The target is a MoaD/ThiS family protein from Planctomycetia.

Target sequence: MINITVEFFGIPRQRTGEAEASVSLGNDQGTLAGLLHQLSRDFIDFGDTCVVDGQLDPLYIANRDGEEFLTDPASTLKDGDRILILSSDAGG

Starting nanobody sequence: QVQLVETGGGLVQAGGSLRLSCAASGRIIRVPNVAWFRQAPGTEREFVALIGYSGFTEYADSVKGRFVISRDNDKNMAYLQMNSLKSEDTAIYYCGARIITYDESTGRDVLDWYWGQGTQVTVSS

The two are predicted to dock like this:
């Protein structure tokens, strides 16, 4: 099991209703895609509006630990990672 | 070669203001996103603000209403206007930017993130 902290900003934050969530993933689910899958199960509105075909909609970005932006759904995650989900070029 | 350089840090009295600049240089096609993060001693780096190419902005709760991020796309510059500064704003401020460049070896556009080396902001009481 790996434990991931997710911070939500902008529209993702509105869709989850939370500033932050804790997510546990099995070691074989320890990827960005695995995280997004679990978040979609935990937060239906987020899954319906921010995730497309197992990936973040291009309007949003994932960042790890304030240091690395992640785009590849196969990006591996480690126990204790902090993932920020930010709006990118959403208008208005 | 792409470089990001932060300027404008320094010592300022509580309640004062500073304006940070982030300059991107090199053979740049476009800068879709610019973000500011900060890190105080003994803490993890935290998000401060982000601006998209269209001018869309995001702010951390701790700085909303006090900080304003802006950009000048023609100059590949971004700015962080920091008002009503508090001692807890003391940190190294890092500029990060998502930048599209042309890779001559592959003939393709490349999108990646770049980071500056940071600028110190110290707010005295």
């Amino acid at each position: 099991m790996i434990n991931i902290t997710v911070e939500f900003f902008g529209i993702p934050r509105q869709r989850t209703g939370e500033a932050e969530a804790s997510v546990s993933l099995g070691n074989d689910q320890g990827t960005l895609a695995g995280l997004l899958h679990q978040l979609s199960r935990d937060f239906i509105d987020f899954g319906d509006t921010c995730v497309v075909d197992g990936q973040l909609d291009p309007l949003y970005i994932a960042n790890r630990d304030g240091e690395e932006f992640l785009t590849d759904p196969a990006s591996t995650l480690k126990d204790g990672d902090r993932i920020l989900i930010l709006s990118s070029d959403a208008g208005g | 070669q792409v470089q990001l350089v932060e300027t404008g840090g320094g010592l300022v009295q509580a309640g004062g203001s500073l304006r940070l600049s982030c300059a991107a240089s090199g053979r740049i096609i476009r800068v879709p996103n610019v973000a500011w993060f900060r890190q105080a001693p003994g803490t993890e780096r935290e998000f401060v603000a982000l601006i998209g190419y269209s001018g869309f902005t995001e702010y951390a709760d701790s700085v909303k209403g006090r900080f304003v991020i802006s950009r000048d796309n023609d100059k590949n510059m971004a700015y962080l206007q920091m008002n009503s500064l508090k001692s807890e704003d003391t940190a190294i401020y890092y500029c990060g930017a998502r930048i599209i460049t042309y890779d001559e070896s592959t003939g393709r556009d490349v999108l990646d993130w770049y980071w500056g080396q940071g600028t110190q902001v110290t707010v005295s009481s």

Every structure and every verdict on binding here comes from computation, not from experiment.

The first variant, W113L in the binder's CDR3, ranked worse than the starting design. Neither molecule could be placed reliably on the target, so contacts could not explain the difference, and the start remained the working design.

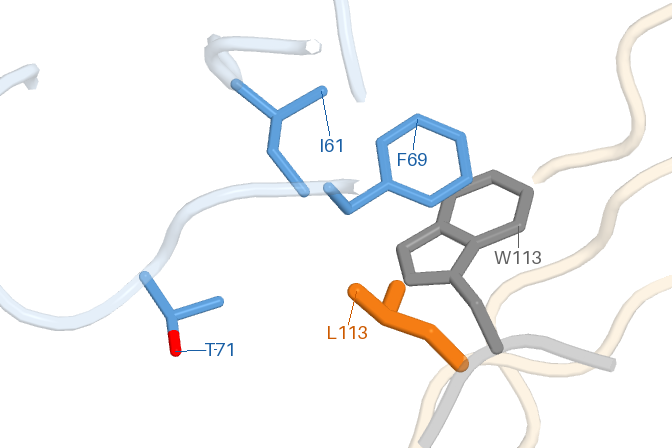
W113L near target I61, F69 and T71, with the old side chain in gray, the new one in orange and target residues in blue. These views use one predicted model apiece and draw its polar contacts as dashes; the text counts only contacts that most of the models share.

F56Y and E58R, both in CDR2, were disfavored by the calculation. They added a hydroxyl and reversed a charge, but with the binding mode still uncertain, neither change could be tied to a contact.

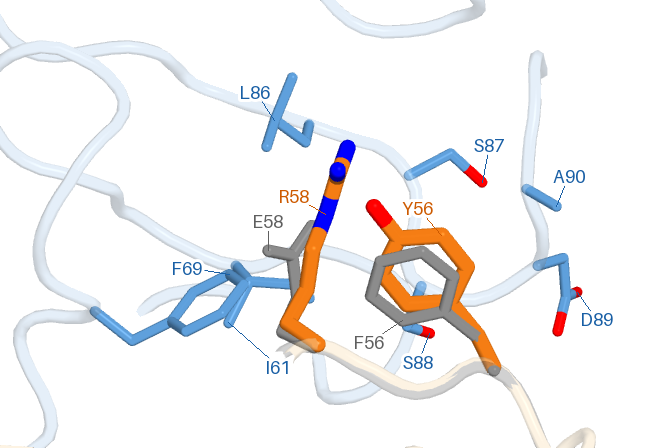
F56Y and E58R near target I61, F69 and L86 to A90, with the old binder overlaid on the new pose.

With G52W in CDR2, the modelled interaction got weaker. The largest side chain may have crowded a site that held glycine, though no dependable pose showed this.

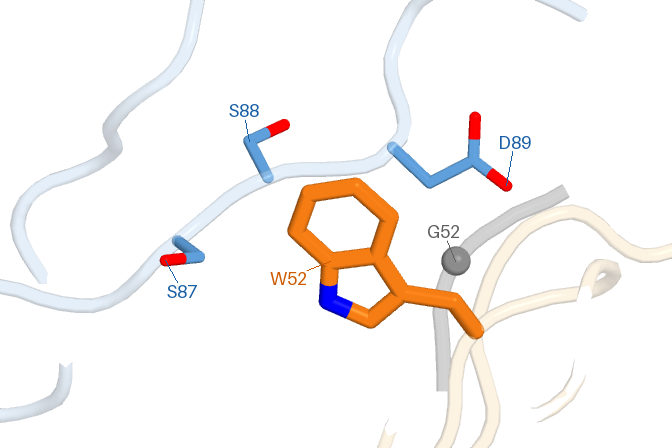
G52W beside target S87, S88 and D89.

W113M ranked worse. Like leucine, methionine kept this CDR3 position hydrophobic, which suggested that the size or aromatic ring of tryptophan mattered. The binder's placement remained unresolved.

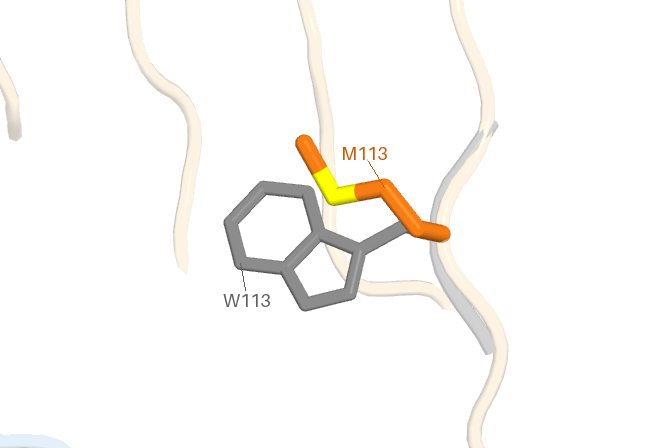
W113M with the old binder overlaid on the new pose and no target residue close enough to draw.

F56N in CDR2 and S105D in CDR3 gave a variant predicted to bind more tightly, and it became the working design. A credible pose emerged, with binder N56 resting against target D89, while binder D105 made no lasting contact. A small polar amide plausibly suited the acidic D89, but neither substitution was tested alone.

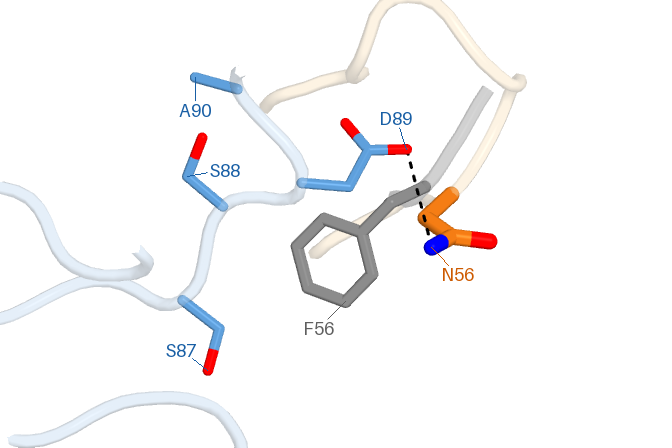
F56N beside target S87, S88, D89 and A90.

Combining P32Y and N33P in CDR1 with the reversion N56F weakened the modelled interaction. In the working design, binder P32 grazed target A90 and G91, N33 hydrogen-bonded to target S88, and N56 lay against target D89. The variant had no reliable pose. Proline lacks asparagine's polar side chain, and shifting a proline along the loop may also have reshaped it.

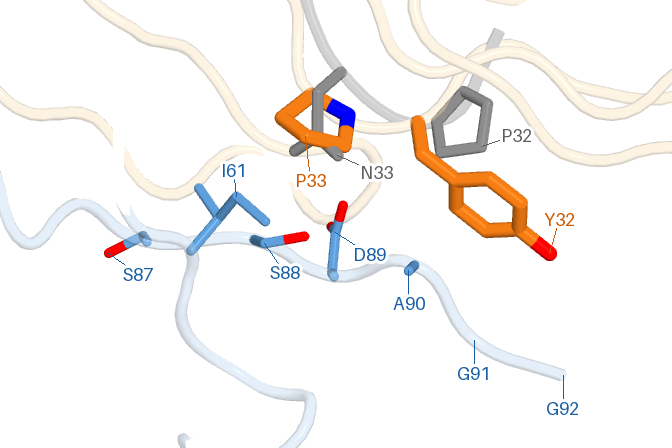
P32Y and N33P near target I61 and S87 to G92.

The CDR2 pair G52F and G55N ranked far worse. Both binder glycines had lightly touched target D89, and their replacement left the pose undefined. The loop may have lacked room for a phenyl ring or needed glycine's backbone freedom at position 55.

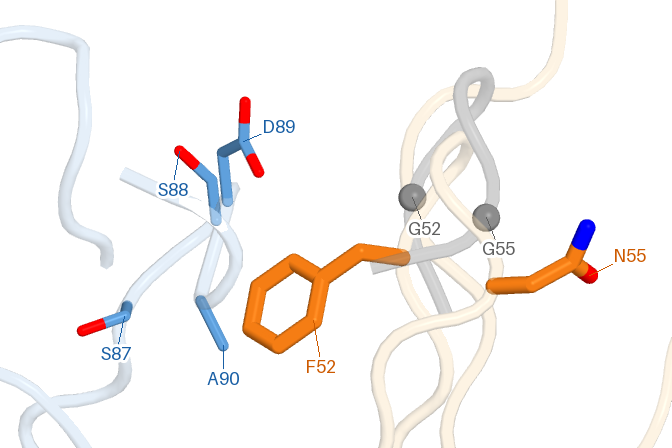
G52F and G55N beside target S87 to A90.

The calculation strongly disfavored R30L in CDR1 together with G55Y and Y59H in CDR2. Binder R30 had hydrogen-bonded to the backbone of target G92, which a leucine side chain cannot do, while binder G55 and Y59 had only brushed target D89 and F9, respectively. The variant could not be placed with confidence, and the cause could not be narrowed to one substitution.

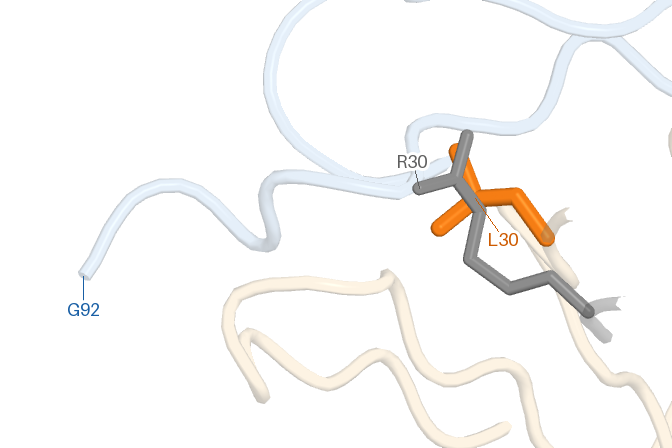
R30L near target G92.

A variant carrying G52A, I100F and W113R was predicted to bind much more weakly. Binder G52 had been at the edge of target D89 and I100 in CDR3 had no stable partner, but W113 had packed against target I61 and F69. Putting a charge on that hydrophobic patch was a plausible, though unisolated, reason why no clear pose remained.

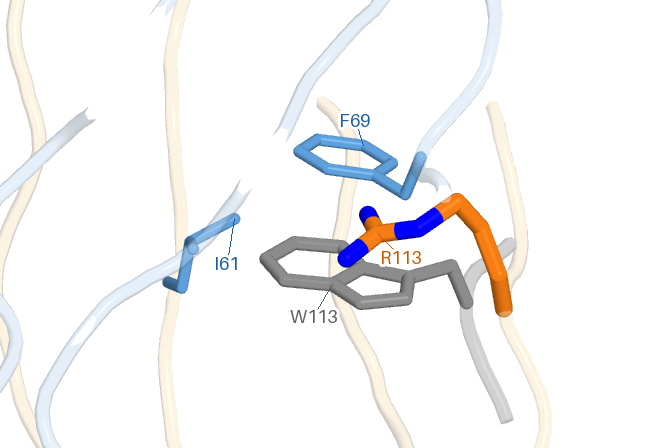
W113R near target I61 and F69, with the variant overlaid on the earlier design's pose.

P32Q, N33P and E58Q made the modelled interaction much weaker. The working design had a faint contact from P32 to target A90 and G91 and a hydrogen bond from N33 to target S88. Its E58 lay against target F9 and bonded to the backbone of target G10. The variant's placement was uncertain, perhaps because both hydrogen-bonding residues changed at once.

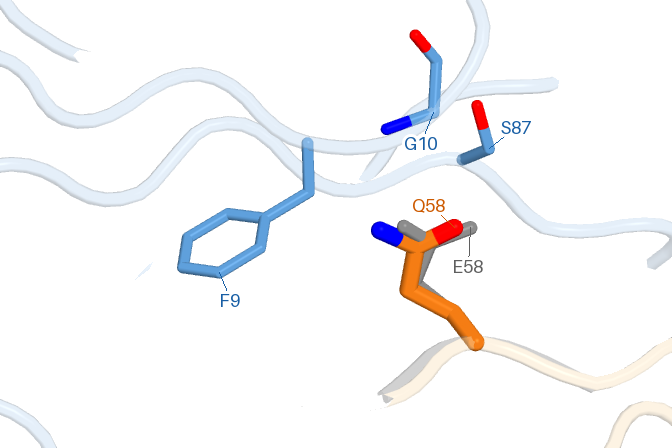
E58Q near target F9, G10 and S87, with the variant overlaid on the earlier design's pose.

L111S in CDR3 ranked far better and was carried into the working design. Neither leucine nor serine contacted the target consistently, so direct contacts did not explain the gain. A small polar residue may have changed how the loop sat, two positions from binder W113.

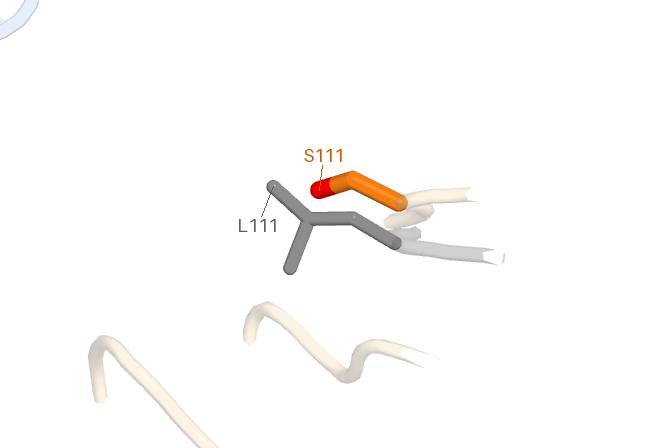
L111S, with no target residue close enough to draw.

L50H and S54N in CDR2 were strongly disfavored by the calculation. Binder L50 had packed against target L86 and S88, whereas histidine met target I61 and S88. The hydrogen bond from binder S54 to target D89 dwindled to a light touch. Binder E58 traded its backbone partner, target G10, for target S87 and gained packing on target L86 and S87, while binder R45 lost target E67. The new contacts apparently did not repay those lost.

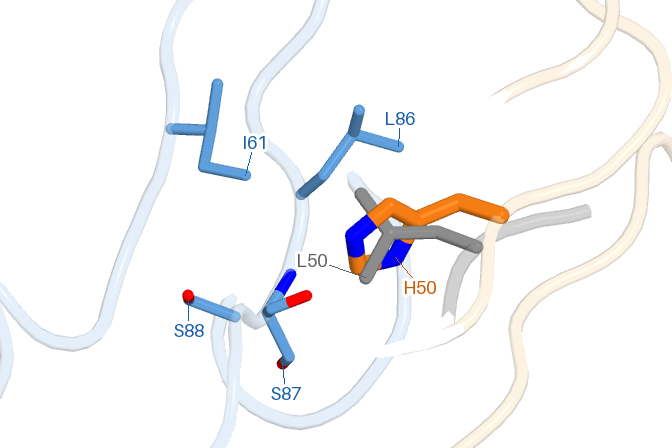
L50H among target I61, L86, S87 and S88.

N33R with S54A ranked far worse. Binder N33 had by now only skimmed target I61 and S88, whereas arginine packed against the former and hydrogen-bonded to the latter and to the backbones of target P58 and D89. Binder A54, Y53 and N56 bonded to target D89 through their backbones, and L50 gained target I61. These added contacts did not explain the result. Losing the serine hydroxyl or confining a long charged side chain may have cost more than they gave.

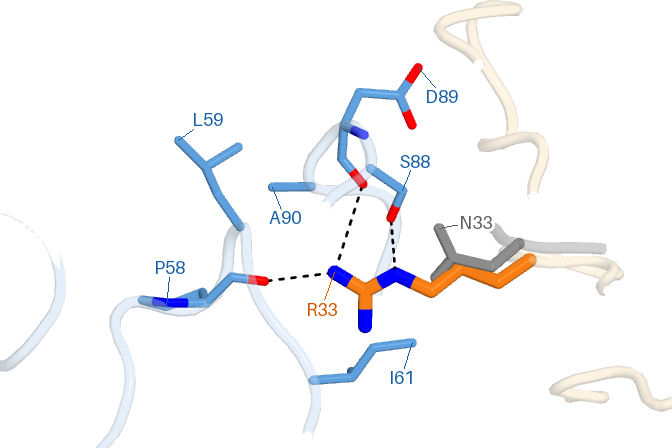
N33R near target P58, L59, I61 and S88 to A90.

Predicted binding was weaker with L50V and G52A. The shorter valine only grazed target I61, S87 and S88, where leucine had packed against target L86 and S88. Alanine, like glycine, made only slight contact with target S88 and D89. Although binder F37 gained target L84, looser packing at position 50 seemed the likelier influence.

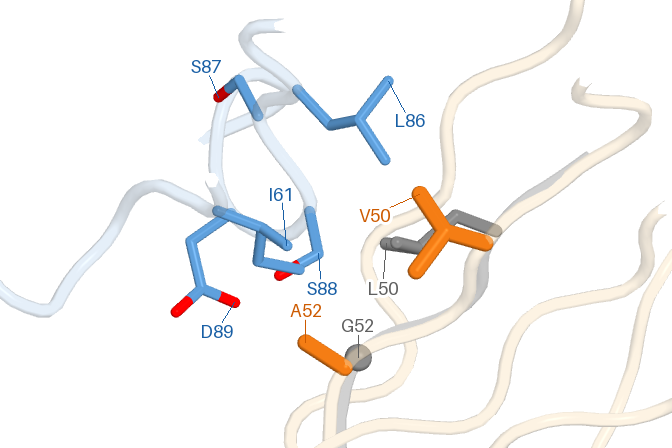
L50V and G52A near target I61 and L86 to D89.

G52S, N56F and R98Q were favored by the calculation, and all three entered the working design. Binder S52 hydrogen-bonded to target D89, which glycine had hardly reached. F56 gave up asparagine's hydrogen bond to that residue but spread across target S87, S88 and D89. In CDR3, Q98 lost arginine's faint contacts with target P58 and I61, and elsewhere binder E58 let go of target F9 and G10. Serine may have taken over the polar role and freed position 56 for packing, though the three effects were not separated.

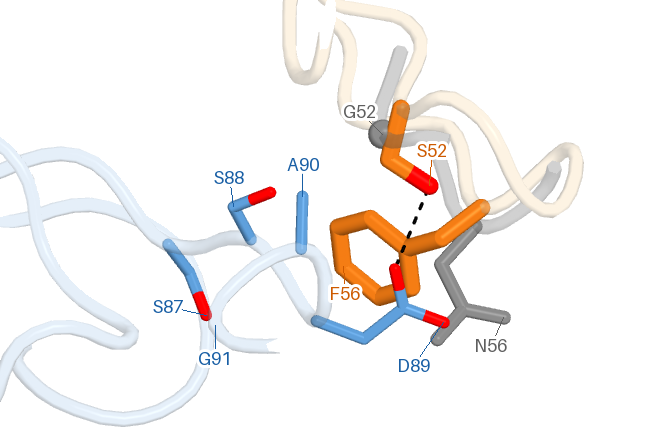
G52S and N56F along target S87 to G91.

L50K made the modelled interaction far weaker. Binder L50 had rested against target S88, and with lysine no trustworthy pose remained. Taken with the histidine and valine variants, this single substitution suggested a need for a nonpolar side chain with leucine's reach.

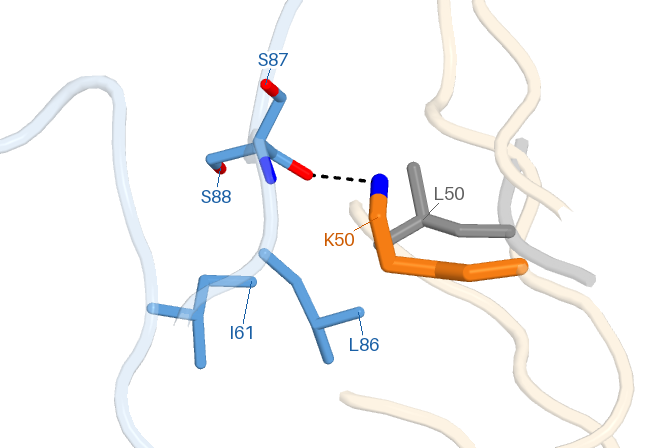
L50K near target I61, L86, S87 and S88.

The N33H and W113M variant was predicted to bind much more weakly. In the working design, N33 hydrogen-bonded to target S88 and W113 covered target I61 and F69, but the variant had no settled placement. Methionine had already been disfavored alone in the starting design, so the effect of histidine remained unknown.

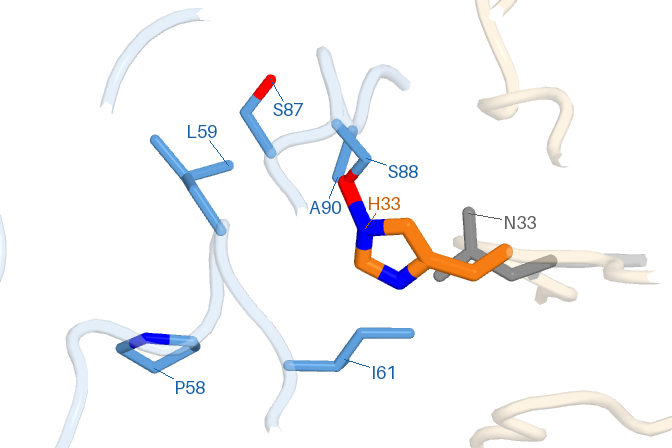
N33H near target P58, L59, I61, S87, S88 and A90.

S54Q, F56H and W113T together ranked far worse. Binder Q54 lay against target D89 without serine's hydrogen bond, while H56 bonded to it but lost phenylalanine's broader packing. Binder T113 contacted target E68 and F69 and bonded to the latter's backbone, but no longer reached target I61. The framework also shifted: binder F37 left target N63 and F69 and, along with binder F47, gained target L84, while binder R45 exchanged packing on target E67 for a bond to the backbone of target G66. Reduced aromatic coverage may have outweighed the new hydrogen bonds.

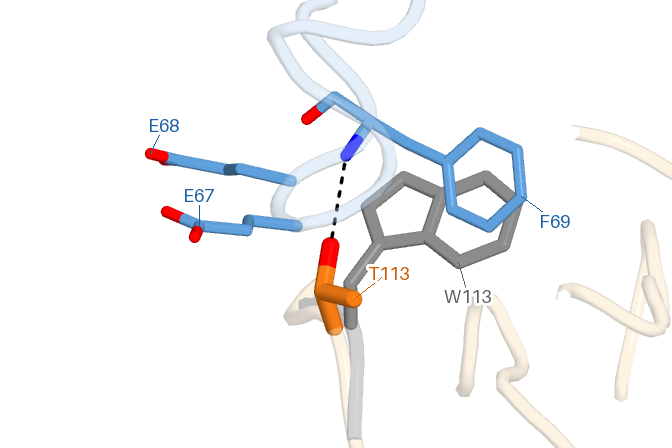
W113T near target E67, E68 and F69, with the old binder overlaid on the new pose.

The best design overall carried G52S, R98Q, S105D and L111S, with position 56 back to its original phenylalanine. It ranked far better than the start and had a confidently predicted interface.

Final sequence: QVQLVETGGGLVQAGGSLRLSCAASGRIIRVPNVAWFRQAPGTEREFVALISYSGFTEYADSVKGRFVISRDNDKNMAYLQMNSLKSEDTAIYYCGAQIITYDEDTGRDVSDWYWGQGTQVTVSS

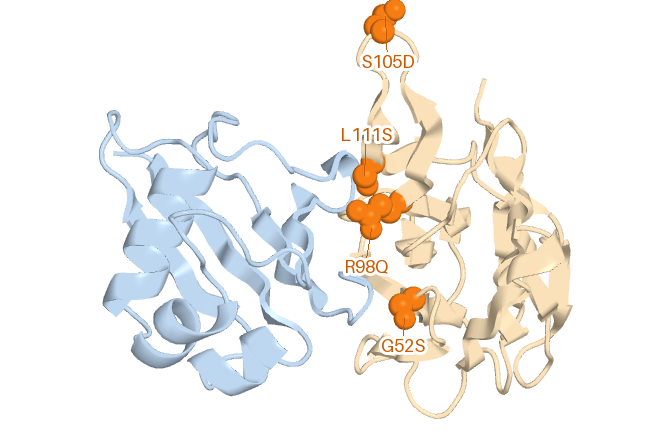
The final complex, with the target in pale blue, the binder in pale orange and side chains that differ from the start as orange spheres.

The predictions favored a binder that met target S87 to D89 with small hydrogen-bonding side chains and nearby hydrophobic packing. Binder N33 bonded to target S88, binder S52 and S54 bonded to target D89, and binder L50 and F56 packed along the same stretch. Target I61 and F69 were best served by a large aromatic residue, binder W113, while binder W115 lay against target E67 and F69 and bonded to the E67 backbone.

The framework supplied further contacts, although none of its residues was varied. Binder F37 packed against target N63, G66 and F69, and binder F47 against target F9 and L86. Binder R45 lay along target G66 and E67, and binder E44 and D61 formed salt bridges with target R82 and R13, respectively. Away from the contacts, serine was strongly preferred to leucine at binder position 111.

The calculation disfavored replacing binder W113, placing lysine at 50 or putting a bulky ring at 52. Variants that replaced binder N33 or S54 also ranked worse, though always alongside other substitutions. Overall, the predictions favored keeping these small polar residues and the hydrophobic packing around them over simply adding contacts.